# Talking to a Glycine-Rich Strand Edge: A Minibinder Against an SMI1/KNR4 Family Protein

The surface this binder covers is a set of strands edged by loops. It has a small, greasy middle of valine, alanine and glycine, an exposed tryptophan to one side, and many aspartates and glutamates around the rim. It belongs to an SMI1/KNR4 family protein from *Gimesia chilikensis*, and the sequence used may be one domain of it.

Target sequence: MRDLSTLGFTQIREVCELSVLTGEQQFKLPDDYLIFLSYEPPEDLNLSFKFIESTTSQEWEGQVIEFLHYTASDINQAVVAVPDNPERILLPISVDAGGNYSYMDLTSASKQIIDVGYETGAISFLAETFGDFIDMLQVEDE

The binder is a 92-residue minibinder made of helices, and its second and third helices face the target.

Starting binder: EDRRLDRRFRRLLRRIRKLRRLVFRFIKKVRKGSKKISRTVYFRLKRMERFLIRRYKRLKSRRKRRKFYFKARRELRRYERDFIENVRKAER

A model of the two together, with the target as the first chain:
């Protein structure tokens, strides 16, 4: 994972363990995401990335204007399921200006990062790990 | 001025609604492949409208609202380009 200070983040707390508890399942969050959660985001984010959207099979531009942050007190209420794949347990991690979220798939082996198409429930791969997702981001000028 | 930004934001919402209606009409006229792309854009525009209204209300300062406006306008311009490309492909 790249140095988050190059994206304007500032480390303001120690790295702590964090897990998601849902039913009888426990999901430990990956170290790169735990490191990320020790940082404060800059006041303004405008980041982009490229991916292949699975419904259309076309290259799409993704956007990040905000990362979502969690503590033990709120993370369990944040997880969601995909309507067509209810076995997946997803943690929202970022959002764009159109209200489209990127998710960490907690039920995947690598905790991979995905996009979900609202209408179809279609899943598009973004990155194998959270750190890889951070590494693919580009800073956009206004 | 504050009132100028609010007017720009309302115009942006109207652009989203107009584009969504044009995309919907196009869906009725086109073959299956172009319809899939157009449906994807249609629902993303519907989501965008709701999100813009909620986020604009939540932002505390004019500076943050202005920065959000430009990011939203950039996102809408992308959907506009995708729709134009989809129309051109269907006309061939």
């Amino acid at each position: 994972m790249r140095d988050l200070s190059t994206l304007g983040f500032t480390q303001i707390r120690e790295v702590c363990e964090l897990s998601v508890l849902t039913g009888e399942q426990q999901f430990k969050l990956p170290d790169d995401y735990l490191i990320f959660l020790s940082y404060e985001p800059p006041e303004d984010l405008n980041l982009s990335f490229k991916f292949i959207e699975s419904t259309t099979s076309q290259e799409w531009e993704g956007q990040v204007i905000e990362f979502l942050h969690y503590t033990a007190s709120d993370i369990n209420q944040a997880v969601v399921a995909v309507p067509d794949n209810p076995e997946r347990i997803l943690l929202p991690i970022s959002v764009d200006a159109g209200g489209n979220y990127s998710y960490m798939d907690l039920t995947s082996a690598s905790k991979q990062i995905i996009d979900v198409g609202y209408e179809t429930g279609a899943i598009s791969f973004l990155a194998e790990t959270f750190g890889d997702f951070i590494d693919m981001l580009q800073v956009e000028d206004e | 001025e504050d009132r100028r930004l609010d007017r720009r934001f309302r115009r942006l919402l109207r652009r989203i609604r107009k584009l969504r209606r044009l995309v919907f009409r196009f869906i009725k006229k086109v073959r299956k492949g172009s319809k899939k792309i157009s449906r994807t854009v249609y629902f993303r525009l519907k989501r965008m409208e709701r999100f813009l209204i909620r986020r604009y209300k939540r932002l505390k300062s004019r500076r943050k609202r202005r920065k959000f406006y430009f990011k939203a306008r950039r996102e809408l311009r992308r959907y506009e380009r995708d729709f134009i490309e989809n129309v051109r492909k269907a006309e061939r």

Every structure here is a computed model, and every verdict on binding comes from a predicted interface score, not from an experiment.

In the starting model, Phe51 of the binder's helix 2 sat on the target's Val95, Ala97, Gly98 and Gly99, with Met48 beside it on Gly98. Phe68 of helix 3 reached Ile65 and Ala97. Around them, basic binder residues met target acids: Arg44 with Asp115, Arg55 with Glu66, Arg63 with Glu43, Lys71 with Asp44, and Arg74 with Glu61 and Glu140. That starting binder was the first incumbent, and each design below was compared with the incumbent of its moment.

## 1. Positions 47, 70 and 72

The first design carried three mutations: leucine in place of Arg47 on helix 2, and methionine in place of Phe70 and leucine in place of Ala72, both on helix 3. Together they were computed to be strongly unfavorable, and the incumbent stayed. Arg47 had hydrogen-bonded to the backbone of target Gly99 and touched Tyr118, Phe70 had rested on Glu142, and Ala72 had only grazed Ala97. The model gave no trustworthy placement for the new binder, so its contacts can't be read. Leucine can't replace arginine's charge or hydrogen bonding, which may have contributed, but the three mutations were never separated.

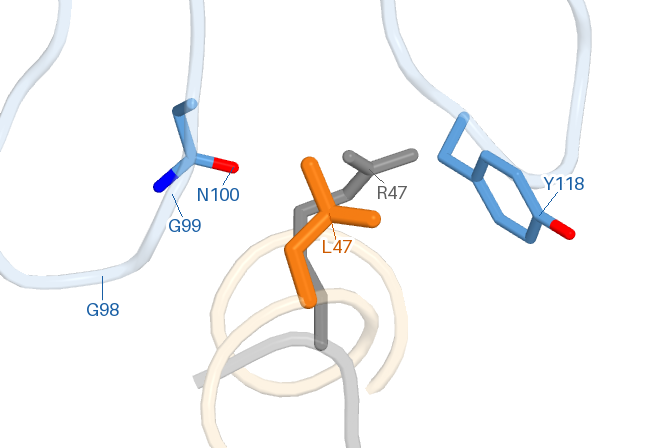
Leucine in place of Arg47, laid onto the earlier design's pose, near target Gly98, Gly99, Asn100 and Tyr118; the old side chain is gray, the new one orange and the target blue. Throughout, dashed lines are the polar contacts of just the one model drawn; only those that persist from model to model count as bonds in the text.

## 2. Position 75

Next came leucine in place of Glu75, on helix 3 near the middle of the interface. Predicted affinity rose, and this design became the incumbent. The glutamate had sat close to the target's Asp96, negative beside negative. The leucine instead rested on Ala97. Removing that repulsion while adding a greasy contact probably explains the gain, even though Arg47 lost its hydrogen bond to the backbone of Gly99.

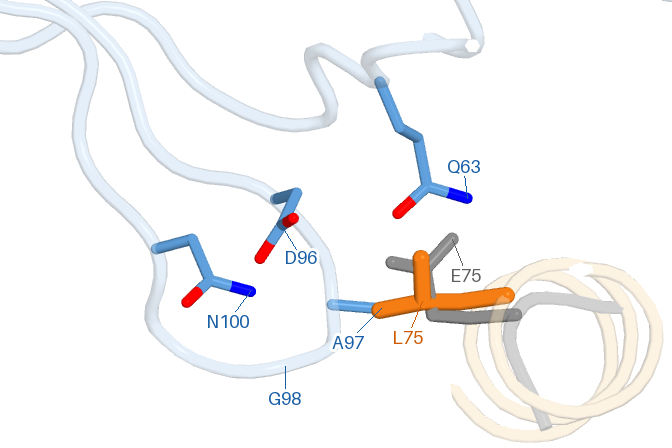
Leucine in place of Glu75, near target Gln63, Asp96, Ala97, Gly98 and Asn100.

## 3. Position 81

Isoleucine then took the place of Arg81, further along helix 3. The mutation was predicted to be tolerated, with essentially no change, and the incumbent stayed. Neither the arginine nor the isoleucine made a lasting contact with the target, which fits the flat result.

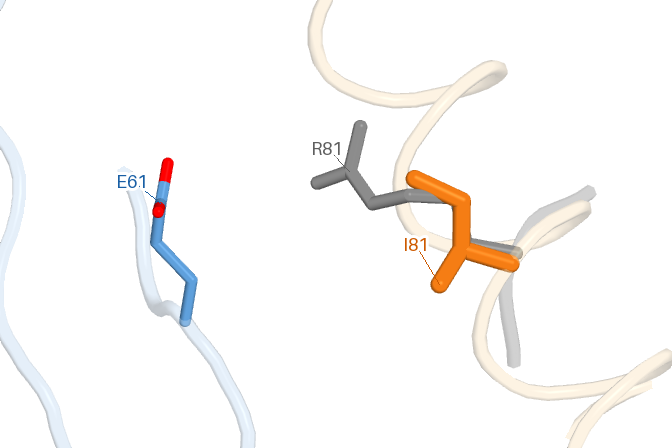
Isoleucine in place of Arg81, near target Glu61.

## 4. Position 44

This design had one mutation, proline in place of Arg44, in the middle of helix 2. It was predicted to be severely damaging, and the incumbent was kept. Arg44 had been doing several jobs: lying against Trp60 and Asn100, hydrogen-bonding to Asn100, and pairing its charge with Asp115. With proline, no dependable pose emerged. Proline tends to disrupt helices and also lacks the arginine's charge; either could be the cause, and this design can't tell them apart.

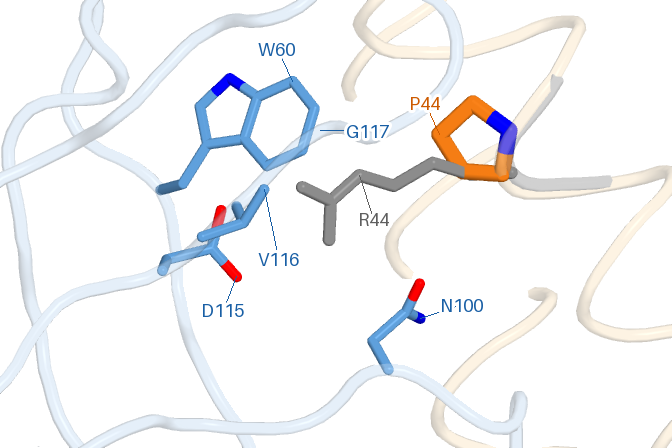
Proline in place of Arg44, laid onto the earlier design's pose, near target Trp60, Asn100, Asp115, Val116 and Gly117.

## 5. Positions 43, 52 and 67

Three mutations arrived together: tyrosine in place of Phe43 and alanine in place of Leu52 on helix 2, and arginine in place of Lys67 on helix 3. As a set they were predicted to be neutral, so the incumbent stayed. Tyr43 kept the phenylalanine's contact with Glu119 and added Thr120. Ala52, like the leucine, only brushed Ala97. Arg67 stayed on Asp44 and formed a salt bridge with it. Each swap was modest in character, which may be why little moved, though opposing effects could also have canceled.

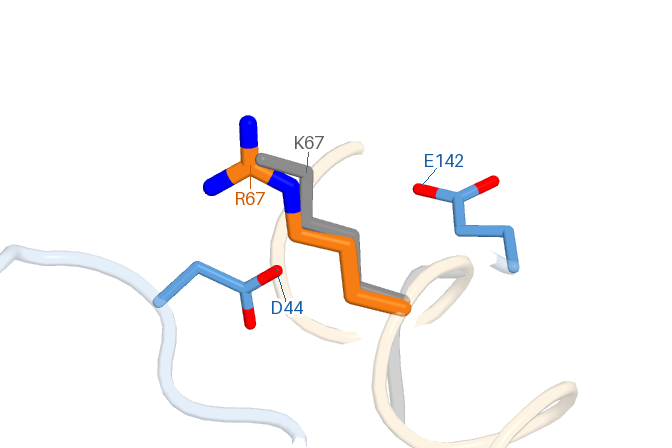
Arginine in place of Lys67, near target Asp44 and Glu142.

## 6. Positions 47, 67 and 78

Here lysine replaced Arg47, arginine replaced Lys67, and valine replaced Arg78 on helix 3. Predicted affinity fell steeply, and the incumbent held. In that incumbent, Arg47 lay on Gly99 and paired with Glu119, while Arg78 lay on Glu61 and hydrogen-bonded to its backbone. No reliable pose was left to compare. Valine has neither charge nor a polar group to offer Glu61, a plausible part of the loss. Arginine at 67 had just been tolerated in another set, but blame still can't be assigned.

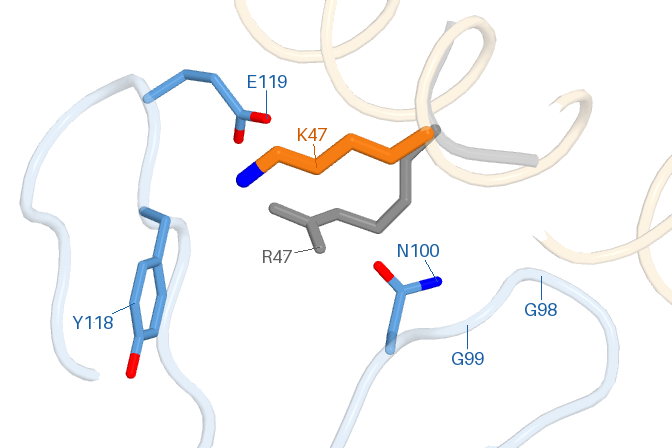
Lysine in place of Arg47, laid onto the earlier design's pose, near target Gly98, Gly99, Asn100, Tyr118 and Glu119.

## 7. Position 36

Asparagine stood in for Lys36, at the start of the helix 2 contact region. The change was computed to be neutral, and the incumbent remained. Lysine had rested on Thr55; the shorter asparagine only skimmed Thr55 and Thr56. Arg44 also lost its hydrogen bond to Asn100. The likely reading is that Lys36's contact was worth little here, since no acid was paired with it.

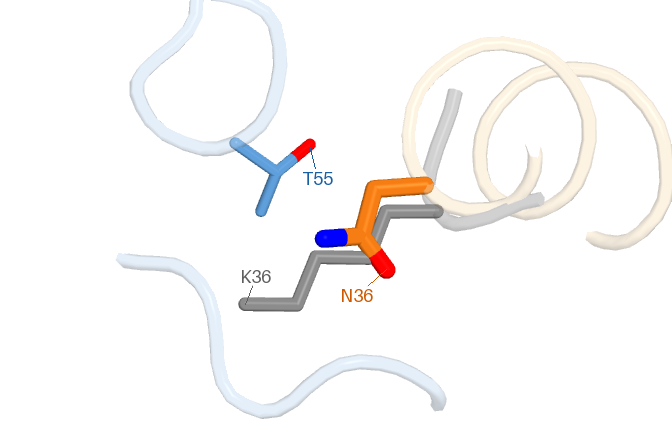
Asparagine in place of Lys36, near target Thr55.

## 8. Position 75 again

Alanine now replaced the incumbent's Leu75. Predicted affinity fell, plainly but not drastically, and the leucine was retained. Where leucine had sat firmly on Ala97, alanine made only light contact with Ala97 and Gln63. Arg74 next door lost its salt bridge with Glu61, while Asn86 gained a contact with Gln58. The smaller side chain probably left too little greasy surface against the target.

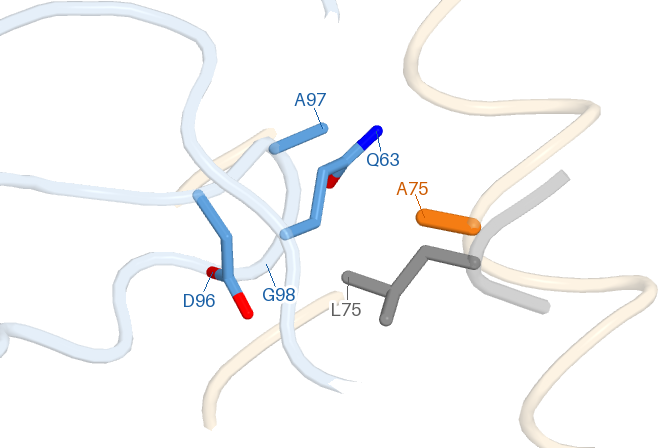
Alanine in place of Leu75, near target Gln63, Asp96, Ala97 and Gly98.

## 9. Positions 43, 47 and 51

This design combined leucine in place of Phe43, lysine in place of Arg47, and aspartate in place of Phe51, all on helix 2. The set was predicted to be highly damaging, so the incumbent stayed. Phe51 had covered Val95, Ala97, Gly98 and Gly99, the greasy middle of the site. The model could no longer place the binder with any assurance. A charged aspartate is a poor match for that nonpolar patch and is a reasonable suspect, but it was never tested alone.

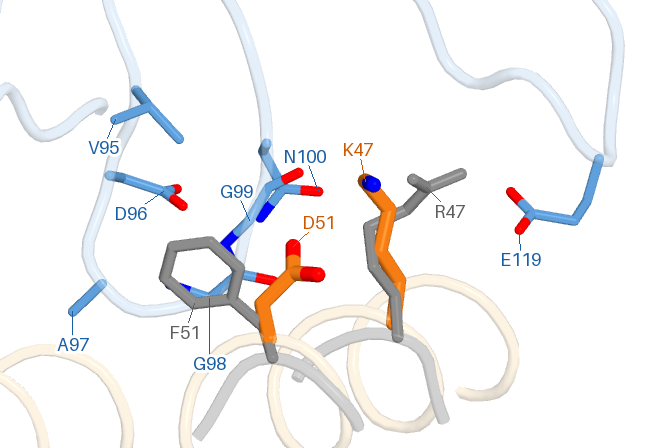
Aspartate in place of Phe51 and lysine in place of Arg47, laid onto the earlier design's pose, near target Val95, Asp96, Ala97, Gly98, Gly99, Asn100 and Glu119.

## 10. Position 52

Phenylalanine was placed at Leu52, one residue along from Phe51. It was computed to be unfavorable, and the incumbent survived. The new ring did what one might hope, settling on Ala97 and Gly98 where leucine had only grazed them. Val41 and Leu75 picked up contacts too, with Trp60 and Gln63. But Arg44 lost its hold on Asn100, and Arg47 left Gly99. The extra bulk may have pushed these neighbors out of place.

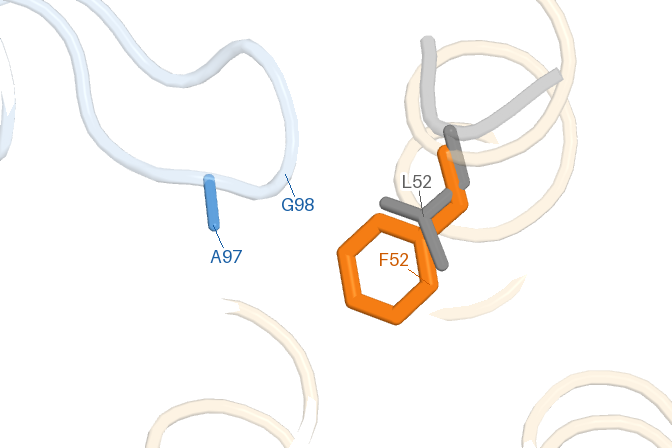
Phenylalanine in place of Leu52, near target Ala97 and Gly98.

## 11. Positions 48 and 75

Two mutations came next: tyrosine in place of Met48 on helix 2, and aspartate in place of Leu75 on helix 3. Predicted affinity dropped severely, leaving the incumbent in place. Met48 had touched Gly98, and Leu75 had touched Ala97. No credible pose followed. Aspartate would bring negative charge back beside Asp96, consistent with the earlier gain on removing glutamate, though the tyrosine may share the blame.

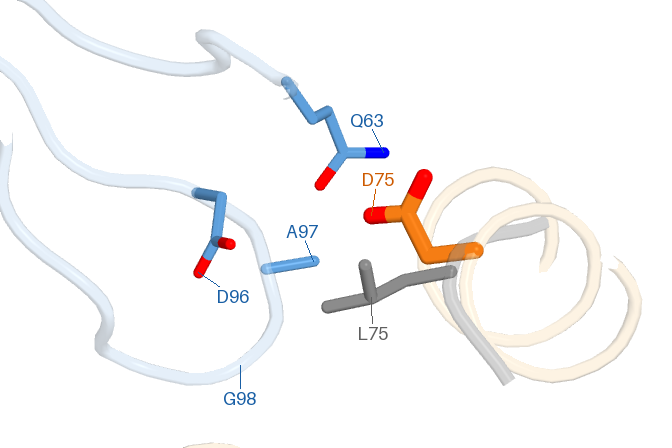
Aspartate in place of Leu75, laid onto the earlier design's pose, near target Gln63, Asp96, Ala97 and Gly98.

## 12. Positions 43 and 55

Lysine in place of Phe43 was paired with methionine in place of Arg55, both on helix 2. The pair was predicted to be severely damaging, and the incumbent stood. Phe43 had lain on Glu119, and Arg55 had formed a salt bridge with Glu66. Uncharged methionine can't make that salt bridge, a likely cost, but the binder had no clear modeled position and the two mutations weren't separated.

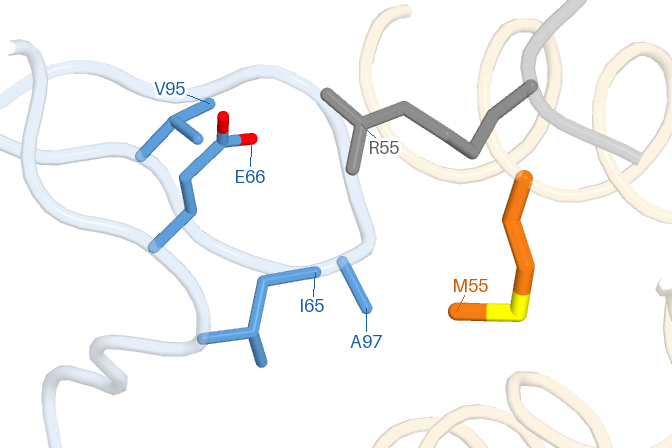
Methionine in place of Arg55, laid onto the earlier design's pose, near target Ile65, Glu66, Val95 and Ala97.

## 13. Position 86

Methionine replaced Asn86, toward the far end of helix 3. Predicted affinity held level, and the incumbent stayed. Asparagine had made only slight contact with Gln58, and methionine made none that lasted. Arg44 also lost its packing against Asn100. With so little contact at stake at position 86, a small effect is unsurprising.

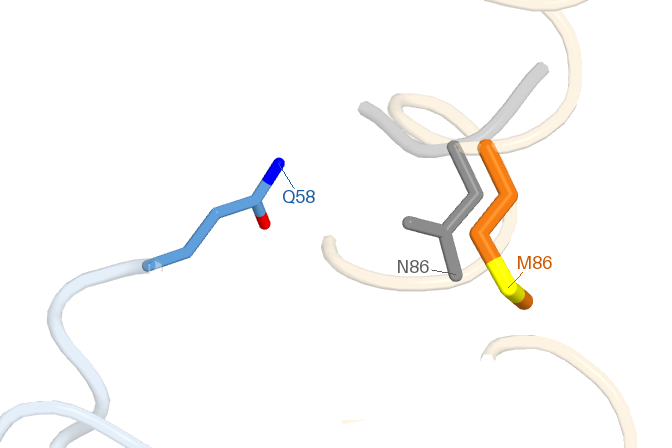
Methionine in place of Asn86, near target Gln58.

## 14. Positions 41 and 74

Threonine in place of Val41, on helix 2, came together with tryptophan in place of Arg74, on helix 3. The pair was predicted to be advantageous, and this design became the incumbent. Thr41 only brushed Trp60. Trp74 gave up arginine's salt bridges with Glu61 and Glu140 but spread over Ser48, Glu61, Gln63 and Glu140, and Leu75 gained contacts with Gln63 and Asp96. The large aromatic surface may have outweighed the lost charge pairs, though the two mutations weren't tested apart.

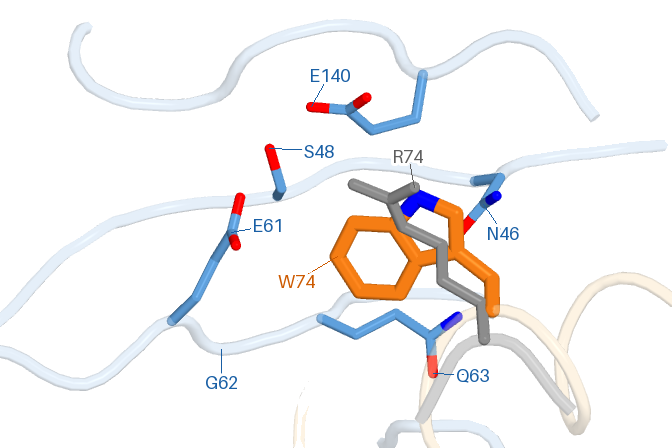
Tryptophan in place of Arg74, near target Asn46, Ser48, Glu61, Gly62, Gln63 and Glu140.

## 15. Positions 86 and 92

Leucine in place of Asn86 was combined with glutamine in place of Arg92, the binder's final residue. Predicted affinity fell heavily, and the incumbent stayed. Asn86 now hydrogen-bonded to Gln58, which leucine's side chain can't do; Arg92 had no steady contact. Yet methionine at 86 had been tolerated in an earlier background, so the contacts don't really explain so large a drop.

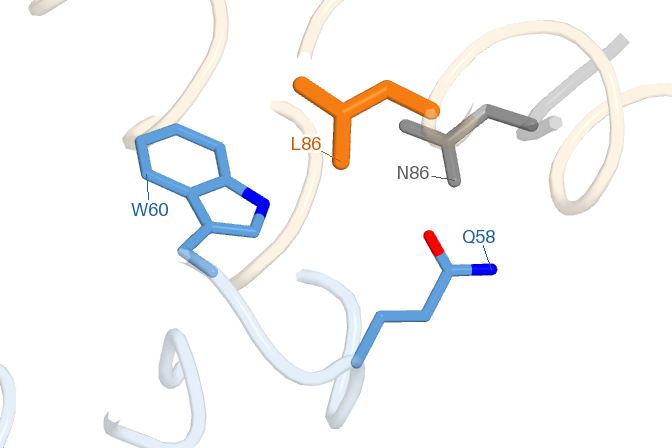
Leucine in place of Asn86, laid onto the earlier design's pose, near target Gln58 and Trp60.

## 16. Positions 27, 41 and 82

Three mutations were made: alanine in place of Ile27 on helix 1, leucine in place of Thr41 on helix 2, and lysine in place of Asp82 on helix 3. Together they were computed to be favorable, and this design took over as the incumbent. Position 27 had no steady target contact before or after. Leu41 settled on Trp60, which threonine had only brushed. Lys82 also met Trp60 and hydrogen-bonded to the backbone of Glu59. Replacing an acid with a base on this acidic rim probably helped, but the credit belongs to the set.

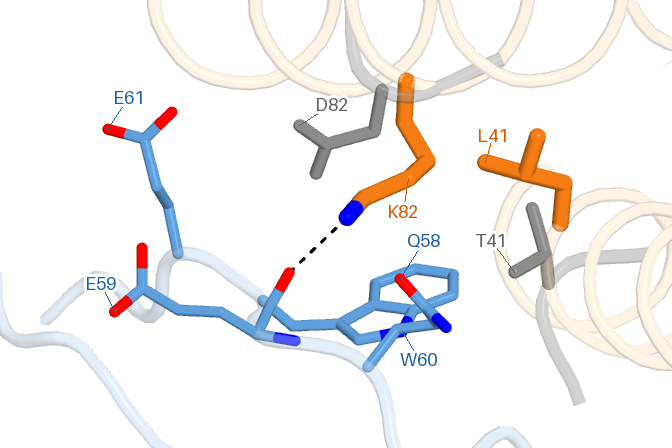
Lysine in place of Asp82 and leucine in place of Thr41, near target Gln58, Glu59, Trp60 and Glu61.

## 17. Positions 43, 44 and 48

Arginine in place of Phe43, lysine in place of Arg44 and phenylalanine in place of Met48 were made together on helix 2. The combination was predicted to be severely damaging, so the incumbent stayed. The new Arg43 did find a salt bridge with the target's Asp44, and Phe48 moved onto Ala97. But Lys44 held nothing steadily, losing Trp60, Asn100 and Asp115, and Phe51 lost Val95. Keeping the positive charge at 44 was evidently not enough in this company, though the losses can't be pinned on one mutation.

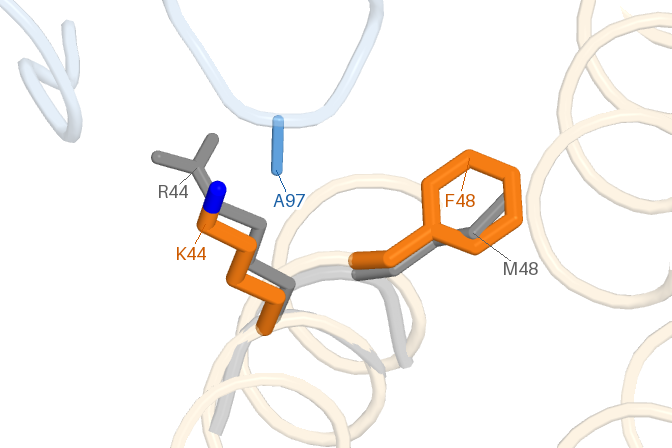
Lysine in place of Arg44 and phenylalanine in place of Met48, with the old binder laid onto the new pose, near target Ala97.

## What this target wants

The best design overall was the one with Ala27, Leu41 and Lys82, which also carried Leu75 and Trp74. Its predicted affinity was far above that of the starting binder.

Best binder: EDRRLDRRFRRLLRRIRKLRRLVFRFAKKVRKGSKKISRTLYFRLKRMERFLIRRYKRLKSRRKRRKFYFKARWLLRRYERKFIENVRKAER

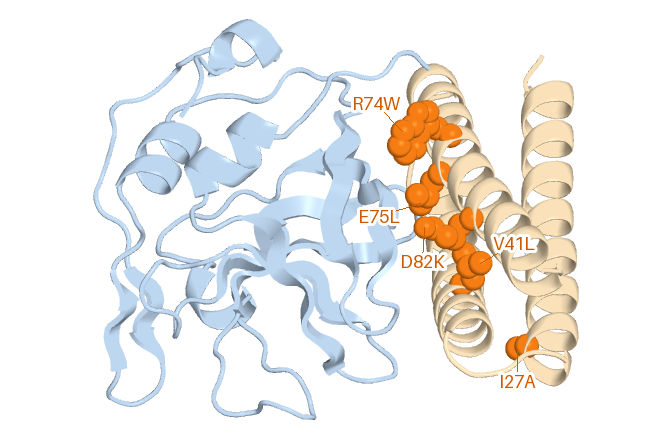
The whole final complex, with the target pale blue, the binder pale orange, and the side chains that differ from the start shown as orange spheres.

The predictions favor a greasy center with basic residues around it. Position 75 gives the clearest lesson: leucine beat both glutamate and alanine in single swaps, so it wants a nonpolar side chain with some size, and an acid there faces Asp96. Position 51 appears to want its phenylalanine over Val95, Ala97 and the glycines, though aspartate was tried only in company. More bulk isn't always better, since phenylalanine at 52 gained contacts and still lost ground.

Around Trp60 and the acidic rim, the best design used Leu41, Trp74 and Lys82, each introduced alongside other mutations, so their separate worth is unproven. Arg44 looks central: proline failed there alone, and lysine failed within a set. Arginines at 47, 55 and 78 are best kept as a precaution, because every set that replaced one of them did badly. Positions 36 and 81 tolerated their single swaps in the backgrounds tested, leaving more room to vary.

What to avoid, on these predictions, is acid near Asp96, proline in the middle of helix 2, and several simultaneous changes to the helix 2 contact face.